# Variants of a minibinder against a Brevibacillus HIT family protein

A proline at the start of a helix, just beyond a loop of glycine, aliphatic and aspartate residues, marks the site on the target, a HIT family protein from Brevibacillus. The binder is a helical miniprotein of 90 residues. All structures and binding outcomes here are predicted, not measured.

Target sequence: MHSQTKRDWFDPSYLKKGTPRQREAWAVLDSLGIFDGLKEYQPVLCGTIPLDIDVEDSDLDLICTTADLDRFGHVLKEKYGHLDHFTQDRGEIRNIPTATASFWYRGFQLECFAQPIPVTEQNAYRHMMIEARLLQLSGQEAAKEIRALKERGLKTEPAFALYYGIVGDDPYQALLELERYSNEQLKQVMANKPT

Starting binder: PRTGAITPDMDFDEIRELLVWLRAQDSAAAASEEEREEIRQEYRAALLEAARENPEEGQTEEEIQAHFDEWMRYMDEIVEDYVRRMEAKR

Predicted starting complex, target first:
Amino acid sequence: MHSQTKRDWFDPSYLKKGTPRQREAWAVLDSLGIFDGLKEYQPVLCGTIPLDIDVEDSDLDLICTTADLDRFGHVLKEKYGHLDHFTQDRGEIRNIPTATASFWYRGFQLECFAQPIPVTEQNAYRHMMIEARLLQLSGQEAAKEIRALKERGLKTEPAFALYYGIVGDDPYQALLELERYSNEQLKQVMANKPT
Amino acid sequence: PRTGAITPDMDFDEIRELLVWLRAQDSAAAASEEEREEIRQEYRAALLEAARENPEEGQTEEEIQAHFDEWMRYMDEIVEDYVRRMEAKR
């Protein structure tokens, strides 16, 4: 059940024909109409469900782009402000202006996250891309072991870093260093991983 | 321990995961089981300090201590498994 790295991640229809958990996520997102409702913000579902490495209580993370974060916040409140535990916030992440909204729907917590940079340049998307590449190039055992590490309580990026033996002071940044690697360089990383 | 990577905006969960990561690297590079135990004790102290400096709202020292053995068991399990895997690779 490895996801393909050549998938168009901006087209969420792969969820409809995915694992049971991915189909459940699709039903929730489709019921909200959220991909259509946020289409001007180019939403991409990121995180563990797209990669089939989720554990219980995984969020639905929608990564968006906009130059107008105040309008984004108003649109989210207008469309979804009636949903359970709706909250929203503004701030900065690594000096990039950021807007977030969070709410619960049909047993999932949804997190909407927007920055005024392309989705493909946002850390959540970049992490998902390198994680997808690593899973695609690995055997089926990699996803199983990543889920086992996450079951023990690790977040996704630390779990990947530990599984593949990647070193550095910050596992999130250490993992991103691999995005410039060719597939042959990634295969060398996998050949040297702890067994 | 390499606690210089901790920043003021990190919450306890983020600090705990960083400490697991850093201890795993340090322990895998250690020359002996005695050195790994010294590393464990340093990170144990760092974890306890982090927990006391970042309590959940209303959390008492007694509640921190009650959970500390659980957090330490979590760290030990992950790190010991990582070290075993790194040694098997050789």
């Amino acid at each position: 059940m490895h996801s393909q790295t050549k998938r168009d991640w901006f087209d969420p229809s792969y969820l409809k024909k995915g694992t049971p958990r991915q189909r459940e996520a699709w039903a929730v997102l489709d019921s909200l109409g959220i991909f259509d409702g946020l289409k001007e913000y180019q939403p991409v579902l990121c995180g563990t469900i797209p990669l089939d490495i989720d554990v219980e209580d995984s969020d639905l993370d929608l990564i968006c782009t906009t130059a107008d974060l105040d309008r984004f916040g108003h649109v989210l409140k207008e469309k979804y402000g009636h949903l359970d535990h709706f909250t929203q916030d503004r701030g900065e992440i690594r000096n990039i202006p950021t807007a977030t909204a969070s709410f619960w729907y049909r047993g999932f917590q949804l997190e909407c996250f927007a920055q005024p940079i392309p989705v493909t340049e946002q850390n959540a998307y970049r992490h998902m891309m390198i994680e997808a590449r690593l899973l695609q190039l690995s055997g089926q055992e990699a996803a199983k072991e990543i889920r086992a590490l996450k079951e023990r309580g690790l977040k996704t990026e630390p779990a990947f870093a530990l599984y593949y033996g990647i070193v550095g002071d910050d596992p999130y940044q250490a993992l991103l260093e691999l995005e410039r690697y060719s597939n042959e360089q990634l295969k060398q990383v996998m050949a040297n991983k702890p067994t | 321990p390499r606690t210089g990577a901790i920043t003021p905006d990190m919450d306890f969960d983020e600090i705990r995961e960083l400490l697991v990561w850093l201890r795993a690297q340090d322990s895998a590079a250690a020359a002996s089981e005695e050195e790994r135990e010294e590393i464990r004790q340093e990170y144990r102290a760092a974890l306890l300090e982090a927990a006391r400096e970042n309590p959940e709202e209303g959390q008492t020292e007694e509640e921190i201590q009650a959970h500390f053995d659980e957090w330490m068991r979590y760290m030990d399990e992950i790190v010991e498994d990582y070290v075993r895997r790194m040694e098997a690779k050789r």

At the start, Trp21 on binder helix 1 lies against that proline, target Pro171, and the preceding loop. Binder helix 3 sets Tyr74 and Ile78 against target Arg152 and Leu154, and Tyr82 against target Leu162. Throughout, residues numbered up to 90 are the binder's and higher numbers are the target's. Each variant is made from the running best and compared with it.

## Helix 2 and the edge around target Arg152

E38R gives no predicted change in binding. Neither glutamate nor arginine keeps a contact with the target from this helix 2 position, which probably explains why reversing the charge matters so little. The starting design remains the running best.

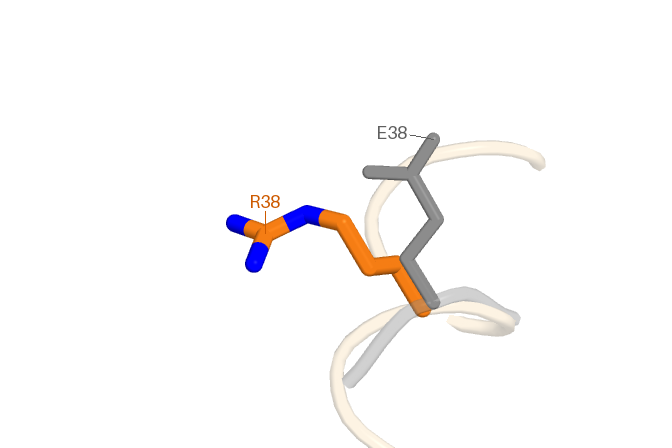
E38R, with the old side chain in gray and the new one in orange; target residues, blue in close-ups, are too distant to be drawn here. Here and below, any dashes link polar atoms that lie close in one sampled model; the text goes by what most predictions agree on, which may be fewer bonds.

For the R16Y variant, the interface with the target is predicted to bind far better. Arg16 on helix 1 has no lasting target contact, whereas Tyr16 hydrogen-bonds to the backbone of target Arg152 and rests on Gly153. Glycine leaves its backbone exposed, plausibly offering a flat seat for the ring. Nearby, binder Glu17 gains contact with target Pro158 and a hydrogen bond to Tyr172, and binder Val20 meets target Leu154. R16Y is carried forward.

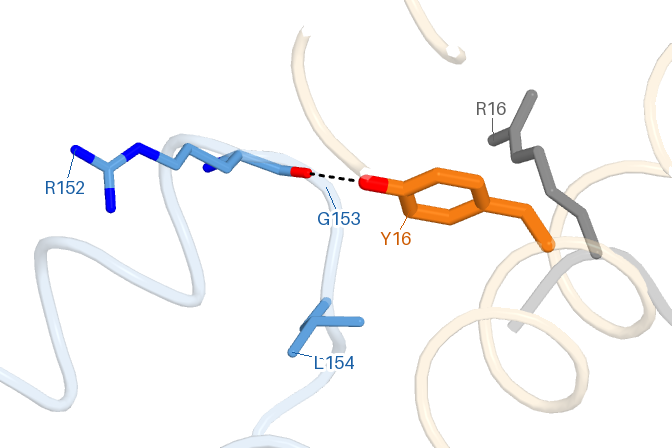
R16Y beside target Arg152, Gly153 and Leu154.

The predicted effect of Y74A, relative to the running best, is to reduce binding sharply. Ala74 still touches target Arg152, as Tyr74 does, and binder Lys89 even gains a hydrogen bond to the backbone of target Ala191, so the contacts alone do not explain the loss. The ring may cover more of the arginine or brace the binder's own helices. Tyr74 stays.

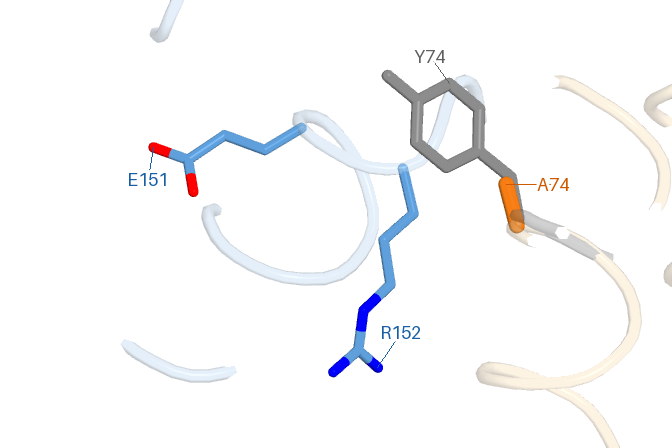
Y74A with target Glu151 and Arg152.

## The binder's C-terminal end

In the K89H variant, the modelled association with the target is about as strong as in the running best. Lys89 only grazes target Asn192 and Lys193. His89 hydrogen-bonds to the backbone of Lys193 and lies against that residue and Pro194, while binder Glu17 loses target Pro158. Contacts with this possibly mobile tail may be worth little from position 89, and the edit is dropped.

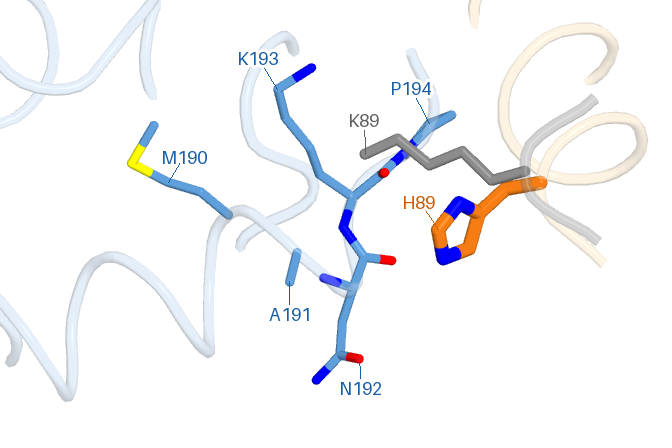
K89H alongside the target stretch from Met190 to Pro194.

A51V/K89R has essentially no predicted effect on binding to the target. Position 51 on helix 2 makes no persistent target contact as either alanine or valine. Arg89 replaces the glancing touch of lysine with packing and a hydrogen bond at target Asn192, and binder Glu17 again loses target Pro158. Another polar contact at the tail thus brings no evident net gain, and neither edit is kept.

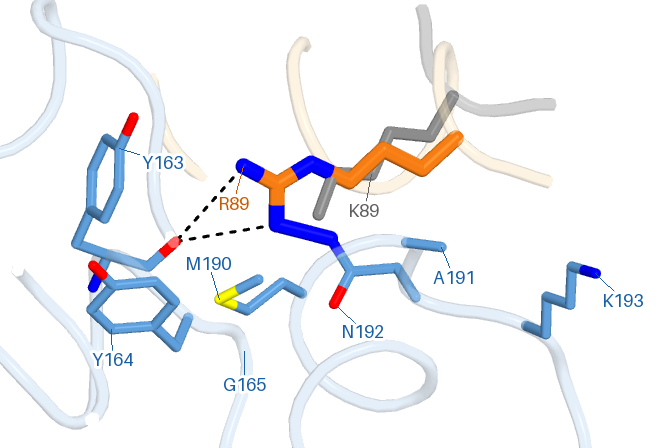
K89R near target Tyr163 to Gly165 and Met190 to Lys193.

R90K leaves computed binding about where it is. The last binder residue keeps its positive charge and does not settle on the target in either form. Binder Arg85 and Lys89 pick up target Pro194 while Glu17 loses Pro158, apparently a minor rearrangement. Arg90 is retained.

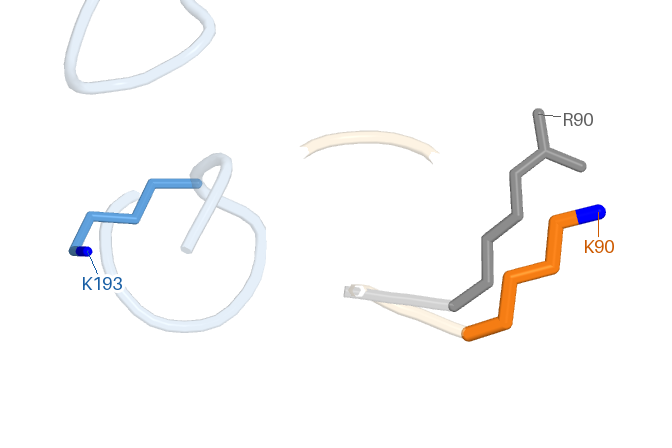
R90K with target Lys193.

## Helix 3, from the target's leucines to its tail

For the I78W/Y82V variant, the interface is predicted to bind far worse. In the running best, Ile78 fits against target Leu149, Arg152 and Leu154, and Tyr82 covers target Leu162. The variant cannot be placed reliably on the target, so its contacts are unknown. Enlarging one side chain while shrinking the next along the helix face may spoil the fit, although this pair cannot apportion the loss. Both edits are discarded.

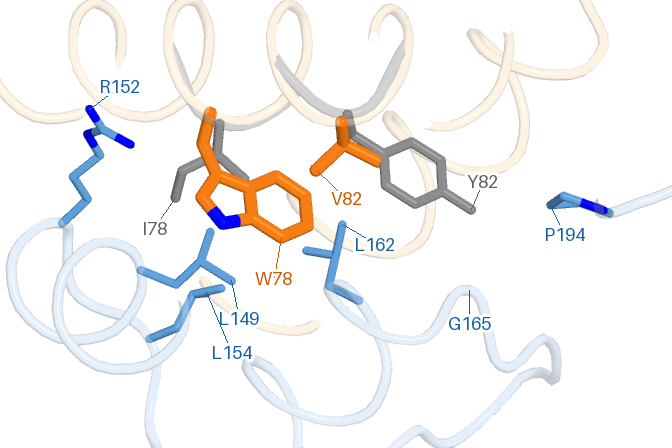
I78W/Y82V laid onto the earlier design's pose, with target Leu149, Arg152, Leu154, Leu162, Gly165 and Pro194.

What I78W alone does to predicted binding is reduce it greatly. The packing of Ile78 against target Leu149, Arg152 and Leu154 again gives way to an uncertain placement. The tryptophan is therefore sufficient for a large loss, probably because its rigid indole is too bulky for a patch that accommodates isoleucine. The separate effect of Y82V remains unknown, and Ile78 stays.

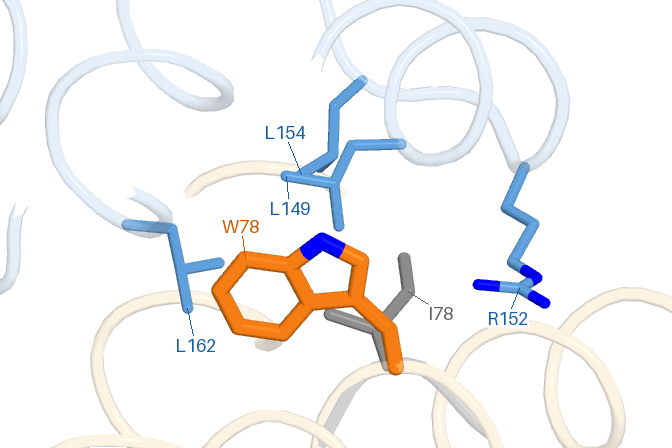
I78W superimposed on the earlier design's pose, with target Leu149, Arg152, Leu154 and Leu162.

In the R85F variant, the hold on the target is predicted to be stronger than in the running best. Arg85 merely brushes target Tyr163, whereas Phe85 nestles against Tyr164, Gly165 and the tail residues Asn192, Lys193 and Pro194. A nonpolar ring is likely easier to bury here than a charged guanidinium. Binder Tyr82 and Met86 also reach target Gly165, and Tyr82 hydrogen-bonds to the backbone of Ile166, although binder Trp21 and Gln25 lose target Val167. R85F is carried forward.

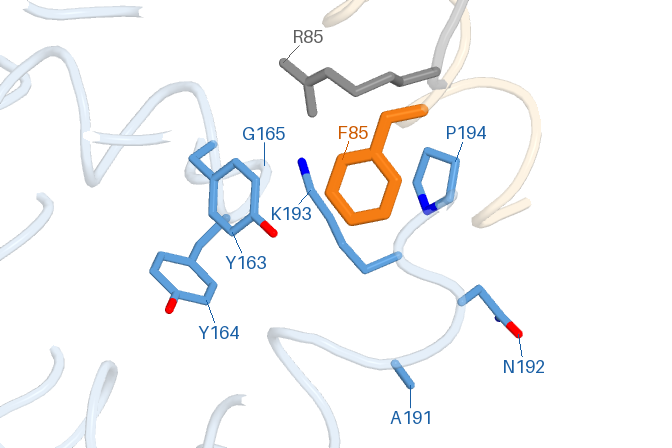
R85F with target Tyr163 to Gly165 and Ala191 to Pro194.

E77D/F85R is computed to be unfavorable for binding. Glu77 forms a salt bridge with target Arg152, which the shorter Asp77 scarcely reaches. Arg85 gives up the ring's packing for a faint contact with target Tyr163, and binder Tyr82 loses Gly165 and its hydrogen bond to Ile166. Gains elsewhere, including a salt bridge from binder Glu17 to target Lys155, do not compensate. Undoing R85F presumably contributes, but the share of E77D is not isolated. Neither edit is kept.

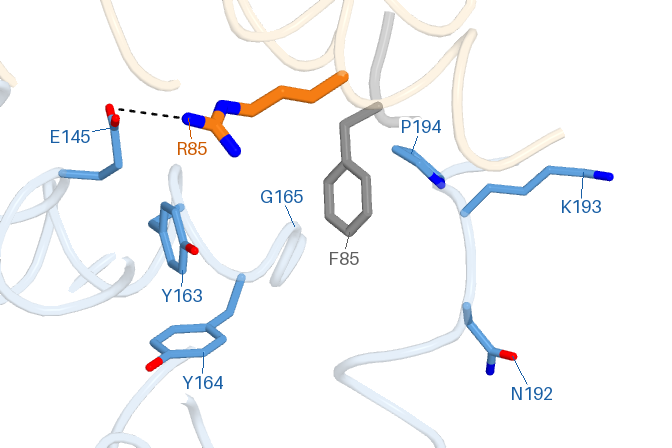
F85R with target Glu145, Tyr163 to Gly165 and Asn192 to Pro194.

## The loop leading to target Pro171

W21Y yields no appreciable change in predicted binding. Trp21 contacts target Ala161, Leu162, Gly168 and Pro171 and hydrogen-bonds to the backbone of Gly168 and Asp169. Tyr21 keeps that packing, adds Ile166, Val167 and Asp170, and bonds to the backbone of Ile166 and Gly168. Binder Tyr16, Leu22 and Gln25 gain contacts while Tyr82 and Phe85 lose some. The pocket seems to accept either aromatic hydrogen-bond donor, and the running best is unchanged.

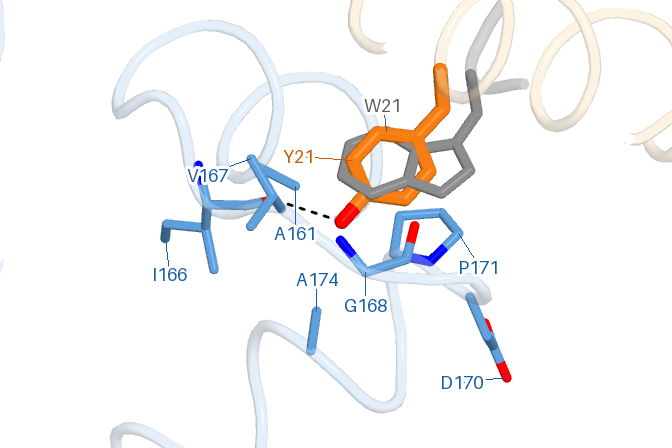
W21Y among target Ala161, Ile166 to Gly168, Asp170, Pro171 and Ala174.

For the W21Y/W71K variant, the modelled interface binds better. Tyr21 makes the same contacts as in the preceding variant. On helix 3, Trp71 has no stable target contact and Lys71 only skims target Gly153. Because W21Y alone is neutral, the comparison points to W71K, at least alongside Tyr21. So faint a contact does not explain the gain; a flexible, charged side chain may simply suit this part of the binder better than a bulky indole. Both edits are carried forward.

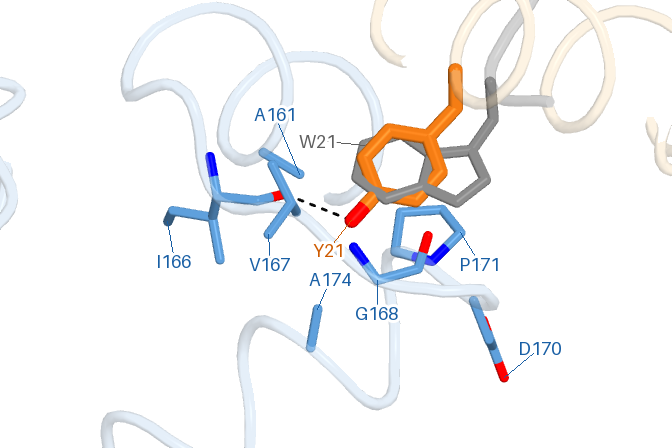
The W21Y edit of W21Y/W71K, with target Ala161, Ile166 to Gly168, Asp170, Pro171 and Ala174.

Relative to the running best, L22T does essentially nothing to expected binding. Leu22 leans on target Asp169, while the smaller Thr22 hardly reaches Gly168 and Asp169, and binder Tyr21 takes up contact with Asp169. A leucine against a charged loop residue probably contributes little to begin with. Leu22 is retained.

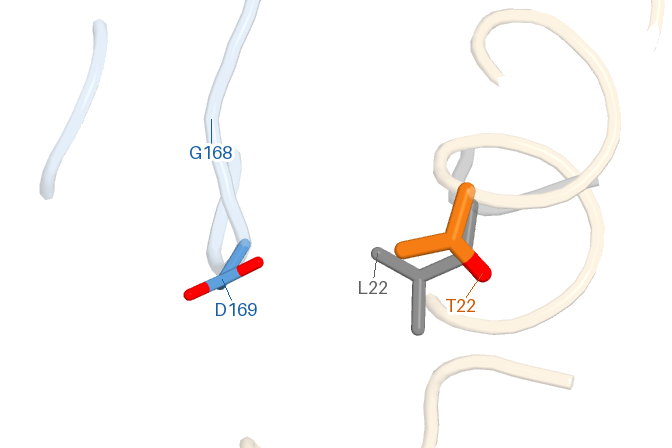
L22T next to target Gly168 and Asp169.

## Helix 1 along target Arg152 to Pro158

In the E17S/Y21W variant, predicted binding is stronger than in the running best. Ser17 preserves the packing of Glu17 on target Leu154, Lys155 and Pro158, but trades a hydrogen bond to Tyr172 for one to the backbone of Lys155. Trp21 covers the same residues as Tyr21 plus target Asp169 and Ala174, keeping the backbone hydrogen bond to Ile166 but not to Gly168. Binder Arg2 now bonds to that Gly168 backbone, Leu18 reaches target Pro171, and Ile78 reaches target Leu162.

The short serine may let helix 1 sit closer while the indole fills the pocket, but neither edit is tested alone in this background. Both are carried forward.

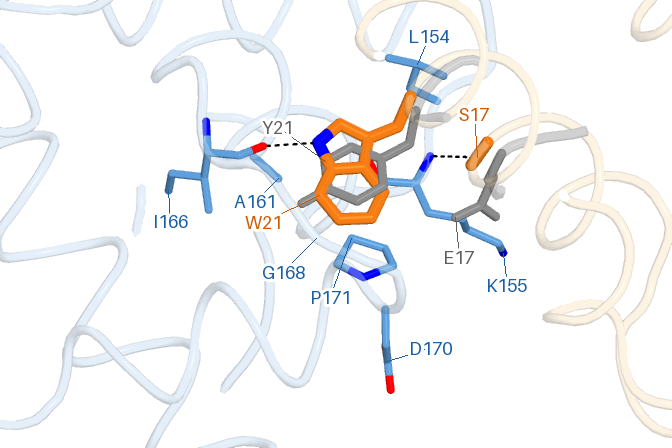
E17S/Y21W with target Leu154, Lys155, Ala161, Ile166, Gly168, Asp170 and Pro171.

S17I/M86F is unfavorable for predicted binding. Ile17 touches the same target residues as Ser17 but, lacking a hydroxyl, loses the hydrogen bond to the Lys155 backbone. Position 86 shifts from target Pro194 as methionine to Val167 as phenylalanine. Binder Arg2 loses its hydrogen bond to target Gly168 and its salt bridge with Asp169, and Tyr16 loses Leu154, although Trp21 and Tyr82 gain contacts. The lost polar interactions may account for the decline, which could stem from either edit. Neither is kept.

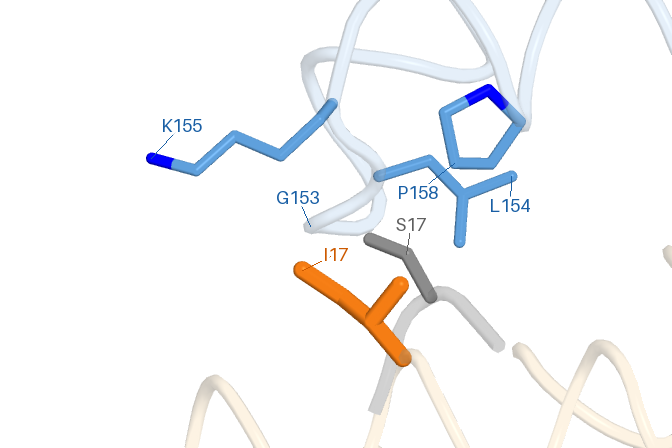
S17I against target Gly153, Leu154, Lys155 and Pro158.

Y16V makes a worse binder in the prediction. Tyr16 hydrogen-bonds to the backbone of target Arg152 and lies across Gly153 and Leu154, whereas Val16 holds no regular contact. Binder Ile78 also loses target Leu149 and Leu154, suggesting that the tyrosine helps seat helix 3. Since neither the long arginine nor the nonpolar valine engages this edge, the ring and its hydroxyl appear to be what matter. Tyr16 stays.

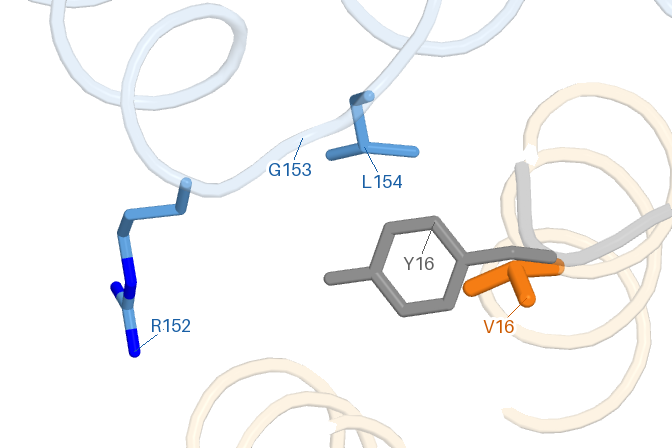
Y16V with target Arg152, Gly153 and Leu154.

## The whole interface

The best design overall is the E17S/Y21W variant, which differs from the start by R16Y/E17S/W71K/R85F, with position 21 back at tryptophan. It is predicted to bind far better than the starting design, and its interface is modelled with confidence.

Final binder: PRTGAITPDMDFDEIYSLLVWLRAQDSAAAASEEEREEIRQEYRAALLEAARENPEEGQTEEEIQAHFDEKMRYMDEIVEDYVRFMEAKR

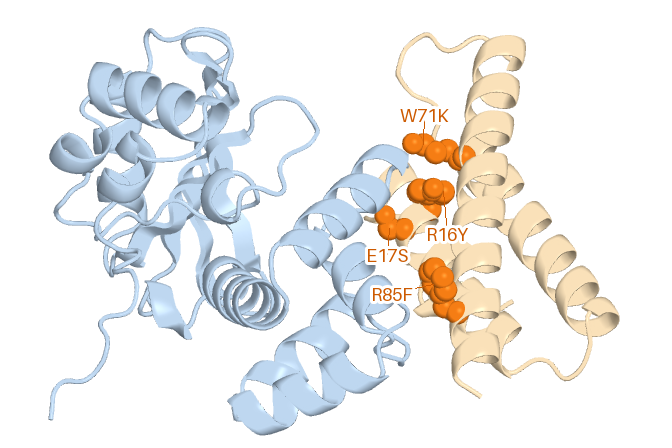
The final complex, with the target in pale blue, the binder in pale orange and side chains that differ from the start as orange spheres.

On binder helix 1, the predictions favor side chains that both pack against the target's loops and hydrogen-bond to exposed backbone. That means tyrosine at 16 over target Gly153, and an aromatic donor, tryptophan or tyrosine, at 21 beside target Pro171. A small polar residue at 17 appears to suit the backbone of target Lys155, though that evidence comes from paired edits.

On binder helix 3, they favor tyrosine at 74 against target Arg152, a compact aliphatic residue such as isoleucine at 78 among the target's leucines, and phenylalanine at 85 near target Pro194. Lysine is preferred to tryptophan at 71, and Tyr82 covers target Leu162, although its own contribution is untested. The edits tried at binder positions 22, 38, 51, 89 and 90 make little difference. Above all, the predictions argue against tryptophan at 78 and alanine at 74, and against giving up the aromatic rings at 16 and 85.